# Minibinder mutations against a MobA-like NTP transferase domain

A histidine on a target helix, met by a leucine, a phenylalanine and an aspartate of the starting binder, was the landmark of this site. The target was a MobA-like NTP transferase domain-containing protein from Actinomycetota, possibly a single domain of it, and the binder was a 67-residue minibinder. All structures and binding outcomes here were computed, not measured.

Target sequence: MLDAVILAGGSSSRFGSNKMLYPVDGIPMAAKVAQNMNDLGTVLLIGASVDDAKLISIETYSGPNEGQGPLGALVDALDNSNAEFLLVSPCDTPFFEKQDFSKLIEELGPETDVAVARDERNHWLLSCWRISTSLKHLEIMFSQGERAIHRAVVGLRIVEVQFSEGKTRNINTQIDLSN

Starting binder: SEEMAREFAEALKRAGLLDESYEFDSLDDLIEFAYDDGFSKEDALEVIEENGADWDKEDFEEWWDSQ

Structure prediction before any mutation:
């Protein structure tokens, strides 16, 4: 069993508007991302406003760590799920398609805790997590004050799954859409 | 300053957080990487203190705080 989440708590100020609702190919960006995940698991937004979530007809959840950065959002998402695995995406990577998410899931074997999308760097928010082992670990790290994901994952069994930059490209400004 | 951004990117490579082949196309790309990972100012200082070569603390802090 697998649940899916879209982390909606990004910096909209850098984009100049609400990034998750900005249209990509005629639909809101977060809805485009959700379309790439829908057949793999039930999609939940993390940290979106109720009004914004309603506009794209996807439920939102805000946990106790709201406003404490992406690690806090990840911990909240892991803790909220009753599934075995959690599939994670930010709201601004519309080019990461269903087959790319399927690859992350396939590479997360019984000896690993997290599969992370990698190009020239790890994209910790494009990832699939074994909840039972990763939640306990990340909760401890977060409770001790850790906020950086690359440090919080030290001690987990990680598989880095290679992708081209075109698949992992995020949209940070309206200029990014022309590239 | 752009110099501090470049030194931070090189420090990230030396720390193993970016591949040596990483090319810094824009300041926005570097900042988005740091933001998405949850880097605090203290985290960034630790990386550049451990891995930076030609940097200045006050210039780096001013650059970071302006982002």
């Amino acid at each position: 069993m697998l649940d899916a989440v879209i982390l909606a708590g990004g910096s909209s100020s850098r984009f100049g508007s609400n990034k998750m609702l900005y249209p990509v190919d005629g639909i809101p960006m977060a809805a485009k991302v959700a379309q790439n995940m829908n057949d793999l698991g039930t999609v939940l937004l993390i940290g979106a406003s109720v009004d914004d979530a309603k506009l794209i007809s996807i439920e939102t959840y805000s946990g106790p760590n709201e406003g404490q950065g992406p690690l806090g959002a990840l911990v909240d998402a892991l803790d909220n799920s009753n599934a075995e695995f959690l599939l994670v995406s930010p709201c601004d990577t519309p080019f990461f398609e269903k087959q790319d998410f399927s690859k992350l899931i396939e590479e997360l074997g019984p000896e690993t805790d997290v599969a992370v999308a990698r190009d020239e760097r790890n994209h910790w928010l494009l990832s699939c997590w074994r909840i039972s082992t990763s939640l306990k670990h990340l909760e401890i790290m977060f409770s001790q004050g850790e906020r950086a994901i690359h440090r919080a994952v030290v001690g987990l069994r990680i598989v880095e799954v290679q992708f081209s930059e075109g698949k992992t490209r995020n949209i940070n400004t309206q200029i990014d859409l022309s590239n | 300053s752009e110099e501090m951004a470049r030194e931070f990117a090189e420090a990230l490579k030396r720390a193993g957080l970016l591949d040596e082949s990483y090319e810094f196309d824009s300041l926005d790309d570097l900042i988005e990487f740091a933001y998405d990972d949850g880097f605090s100012k203290e985290d960034a200082l630790e990386v550049i203190e451990e891995n930076g070569a030609d940097w200045d603390k006050e210039d780096f802090e001013e650059w970071w705080d302006s982002q």

At the start, binder L17, D37 and F39 surrounded that histidine, target H150. Binder L18 and F33 lay against target R121, and binder D19 paired with target R118. Each variant carried one mutation and was compared with the reference, meaning the best design up to that point, initially the starting binder.

## 1. F39V

F39V, in the loop after binder helix 2, was predicted to weaken binding. The phenylalanine had rested against target H150, and with valine the binder could not be placed reliably. A short, β-branched side chain may have lacked the reach or shape this loop needed.

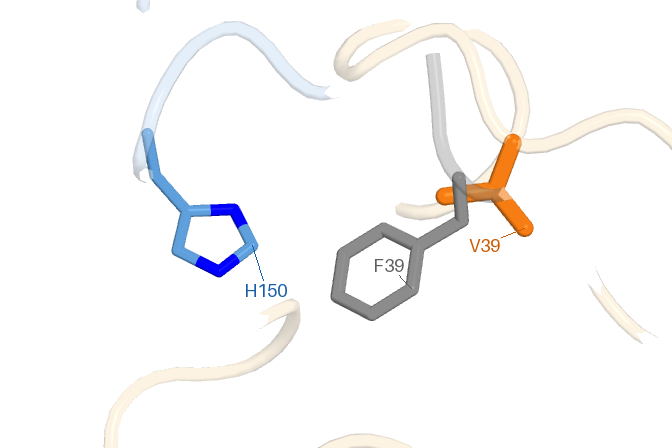
F39V beside target H150, with the old side chain in gray, the new one in orange and the target in blue. Dashes in these pictures mark polar contacts in a single prediction; the text follows the consensus of the predictions, so the two can differ.

## 2. D36F

D36F, in binder helix 2, was computed to be unfavorable. The aspartate had sat against target L125, whereas the variant had no dependable binding mode. A leucine neighbor might seem to invite a hydrophobic partner, but the ring may have been too bulky, or the carboxylate itself useful.

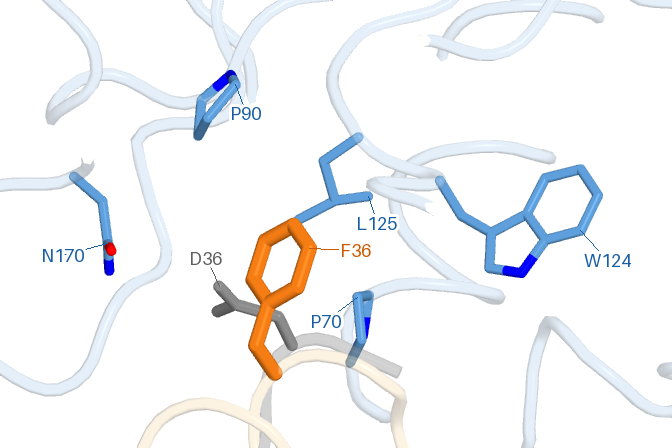
D36F overlaid on the reference pose, with target P70, P90, W124, L125 and N170.

## 3. L17R

Predicted affinity was lower with the binder loop mutation L17R. Leucine had contacted target H150, and arginine left the docking uncertain. It plausibly replaced a compact nonpolar contact with an unwelcome positive charge near target R151.

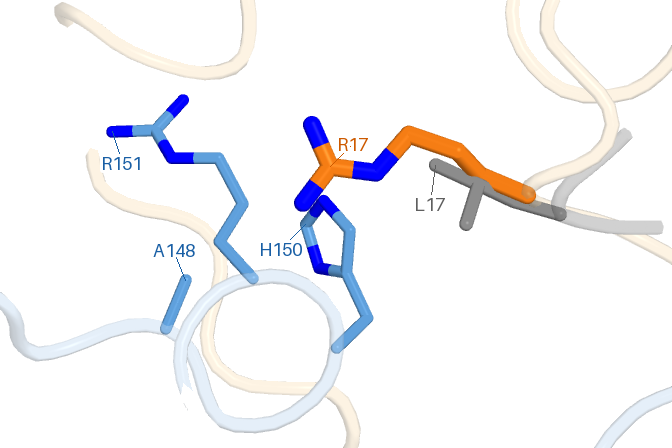
L17R overlaid on the reference pose, with target A148, H150 and R151.

## 4. E23F

E23F, also in a binder loop, was predicted to be deleterious. The glutamate had only grazed target E120, yet the variant yielded no convincing complex. So faint a contact did not explain the loss.

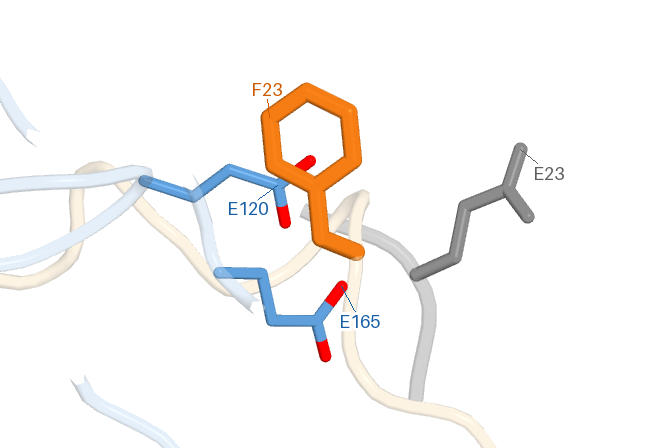
E23F overlaid on the reference pose, with target E120 and E165.

## 5. E32K

The charge reversal E32K, in binder helix 2, was predicted to strengthen binding. Glutamate had touched target N172 while lying close to another negative charge, target D92. Lysine formed a salt bridge with D92, kept the N172 contact and added one to target N170, and binder D28 also came against N172.

Turning repulsion into attraction probably outweighed the new proximity to a like charge, target K19. The variant became the reference.

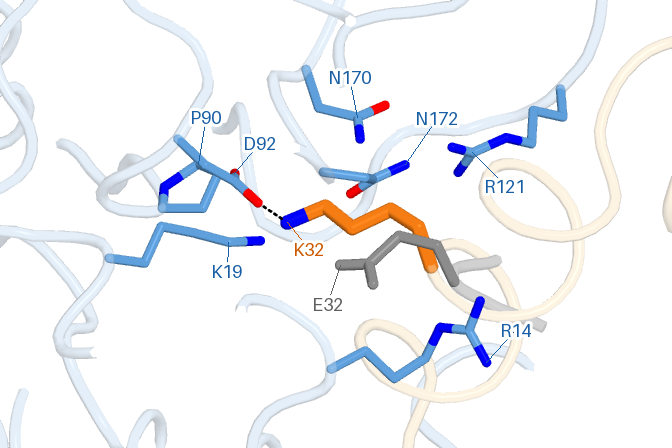
E32K among target R14, K19, P90, D92, R121, N170 and N172.

## 6. F39L

F39L was predicted to be beneficial. Where the loop phenylalanine had leaned on target H150, leucine only brushed target A148 and H150. Elsewhere, binder Y22 gained contacts, including a hydrogen bond to target R121, while binder D28 and D37 lost their packing against target N172 and I149, respectively.

An aromatic ring was evidently dispensable. Leucine, longer than valine and not β-branched, may have supported the loop while letting the binder resettle, although valine had been tried without K32. F39L joined E32K in the reference.

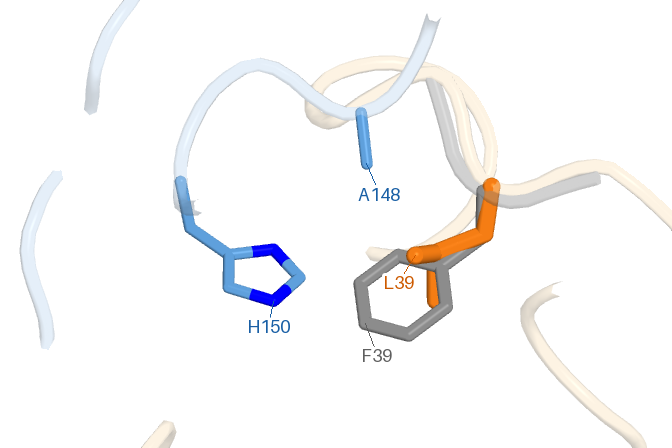
F39L next to target A148 and H150.

## 7. D37F

D37F, at the end of binder helix 2, was predicted to be severely damaging. The aspartate had hydrogen-bonded to both the side chain and backbone of target H150, and its main chain had bonded to that of target I149. No reliable complex remained. Phenylalanine has no side-chain hydrogen-bonding groups, and its bulk may also have pushed the backbones apart.

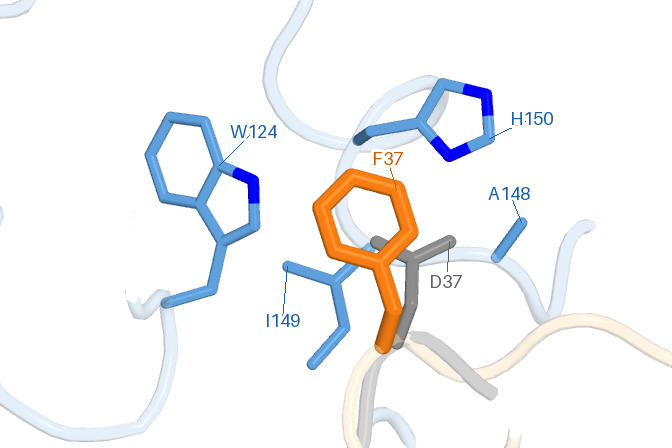
D37F overlaid on the reference pose, with target W124, A148, I149 and H150.

## 8. G38H

With G38H, predicted affinity was much lower. This binder loop glycine had lightly touched target P70, R147 and A148, and histidine left the binder without a well-defined position. There may have been no room for a ring, or the turn may have needed backbone angles that glycine adopts most easily.

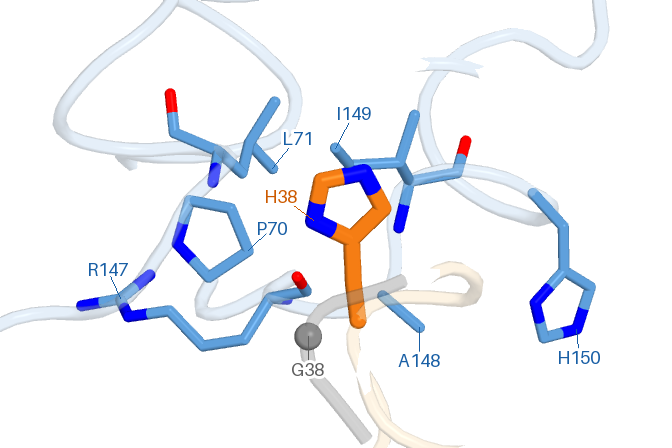
G38H overlaid on the reference pose, with target P70, L71 and R147 through H150.

## 9. L18F

The binder loop mutation L18F was computed to be highly favorable. Both side chains lay against target R121, but an aromatic face can stack with a guanidinium group in a cation–π interaction, a plausible source of the gain.

Other contacts shifted too. Binder D37 gained packing with target A148 and a hydrogen bond to the backbone of target I149. Binder Y22 lost its contacts with target R121, and binder D28 its salt bridge to target R14. The reference now carried L18F, E32K and F39L.

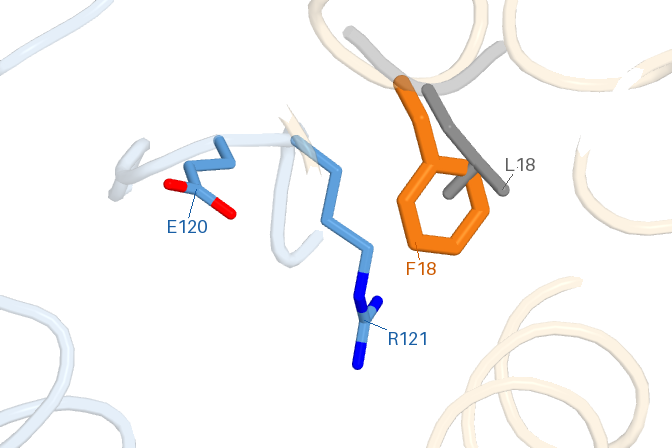
L18F beside target E120 and R121.

## 10. K32A

Trimming the helix 2 lysine with K32A was predicted to weaken binding. The salt bridge to target D92 disappeared, and alanine made only glancing contact with target R121, N170 and N172. Binder D28 also ended up near a like charge, target D176. This suggested that lysine had contributed an attraction of its own, beyond removing the original glutamate.

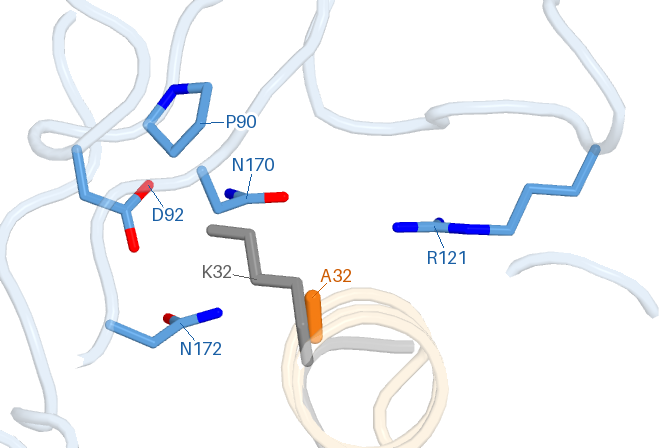
K32A with target P90, D92, R121, N170 and N172.

## 11. F33L

F33L, in binder helix 2, was predicted to be strongly deleterious. The ring had pressed against target R121, and the leucine variant could not be docked with confidence. As at binder position 18, phenylalanine outdid leucine next to this arginine, consistent with a preference for flat aromatic surfaces.

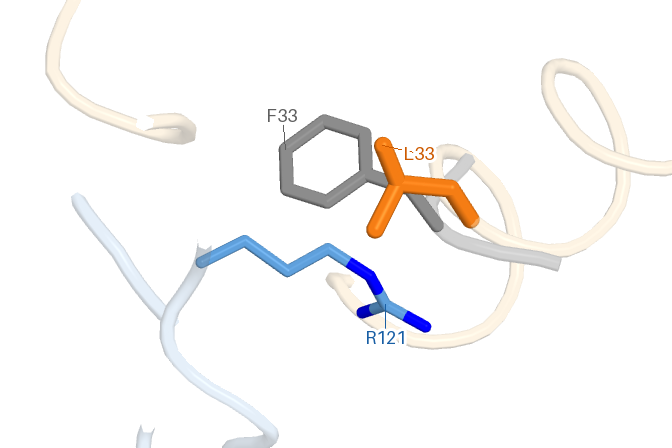
F33L next to target R121.

## 12. K41A

K41A, in binder helix 3, was computed to be unfavorable. Neither lysine nor alanine held a persistent contact with the target, so the interface offered no direct explanation.

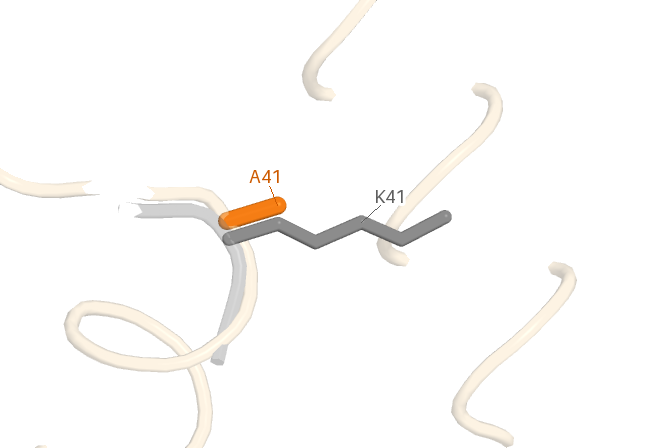
K41A, with no target residue near enough to be drawn.

## 13. D36S

Predicted affinity was far lower for D36S. Aspartate had rested on target L125, and serine gave no trustworthy arrangement of the two chains. Since both a larger and a smaller replacement fared poorly, crowding alone was an insufficient explanation. The particular shape or charge of aspartate probably mattered.

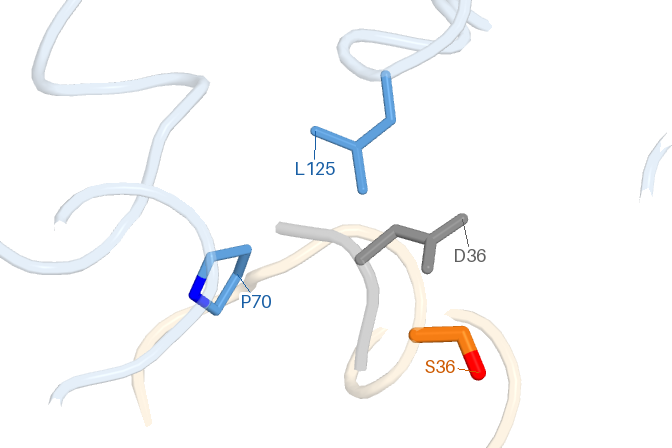
D36S overlaid on the reference pose, with target P70 and L125.

## 14. D19M

D19M was predicted to weaken binding sharply. This binder loop aspartate had formed a salt bridge with target R118 and lain against target E120, the two backbones sharing a hydrogen bond. With methionine the binding mode became uncertain, perhaps because the lost charge pair had helped hold the loops in register.

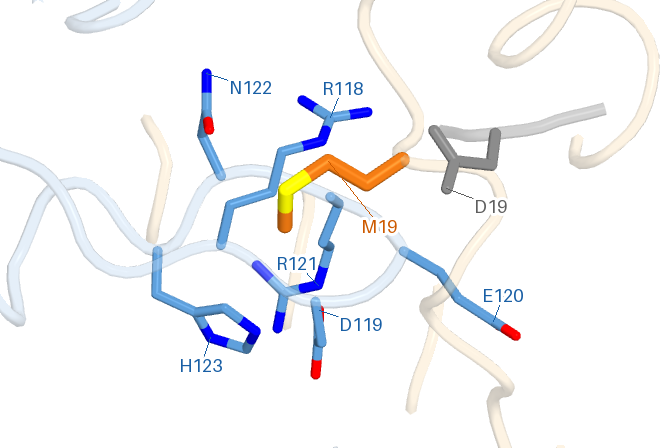
D19M overlaid on the reference pose, with target R118 through H123.

## 15. G38Y

G38Y was computed to be very unfavorable. Glycine's light contacts with target P70, R147 and A148 gave way to a poorly defined complex, as they had with histidine. Both results fitted a cramped space or a glycine-dependent turn, though no small side chain was tried.

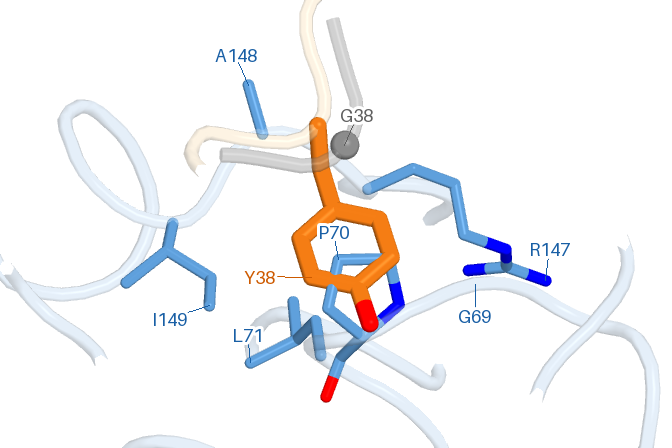
G38Y overlaid on the reference pose, with target G69, P70, L71, R147, A148 and I149.

## 16. L17F

L17F was predicted to be highly damaging. Phenylalanine still met target H150, as leucine had, but binder D37 lost a hydrogen bond to the backbone of target I149, and binder D25 came near the like-charged target E165. The larger ring may have nudged the binder out of alignment. Together with L17R, this pointed to a position fitted to leucine's size and shape.

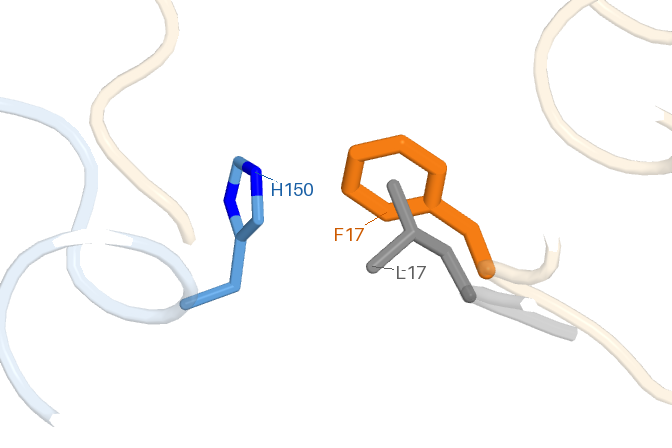
L17F beside target H150.

## The final design and what the target wants

The best design was variant 9, combining L18F, E32K and F39L. Its predicted affinity was far higher than that of the starting binder, and its interface was modelled with confidence. That interface also included a salt bridge from binder D29 to target R121 and a hydrogen bond from binder D28 to target N172.

Final binder: SEEMAREFAEALKRAGLFDESYEFDSLDDLIKFAYDDGLSKEDALEVIEENGADWDKEDFEEWWDSQ

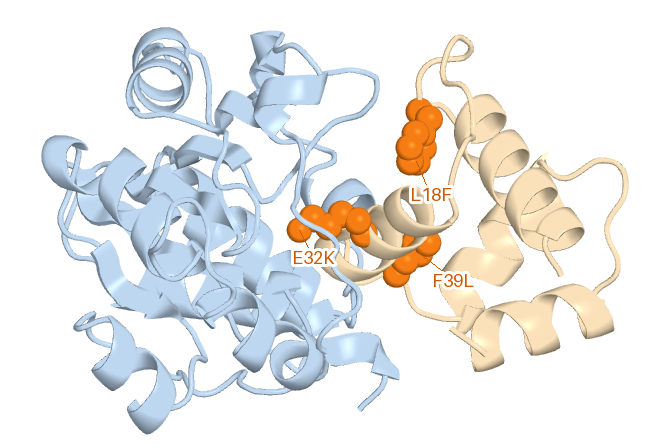
The whole final complex, with the target in pale blue, the binder in pale orange and the side chains that differ from the start as orange spheres.

The predictions favored aromatic rings at binder positions 18 and 33 against target R121, and complementary charges at two points: binder D19 opposite target R118, and binder K32 opposite target D92. Around target I149 and H150, they favored a hydrogen-bonding aspartate at binder position 37, glycine at 38, and leucines at 17 and 39. Aspartate was also preferred at binder position 36, against target L125.

In the binder, the predictions argued against an acid or alanine at 32, rings at 36 through 38, arginine or phenylalanine at 17, valine at 39, and giving up the carboxylates at 19, 36 or 37. They also favored keeping binder E23 and K41, so having little contact with the target did not make a position free to change.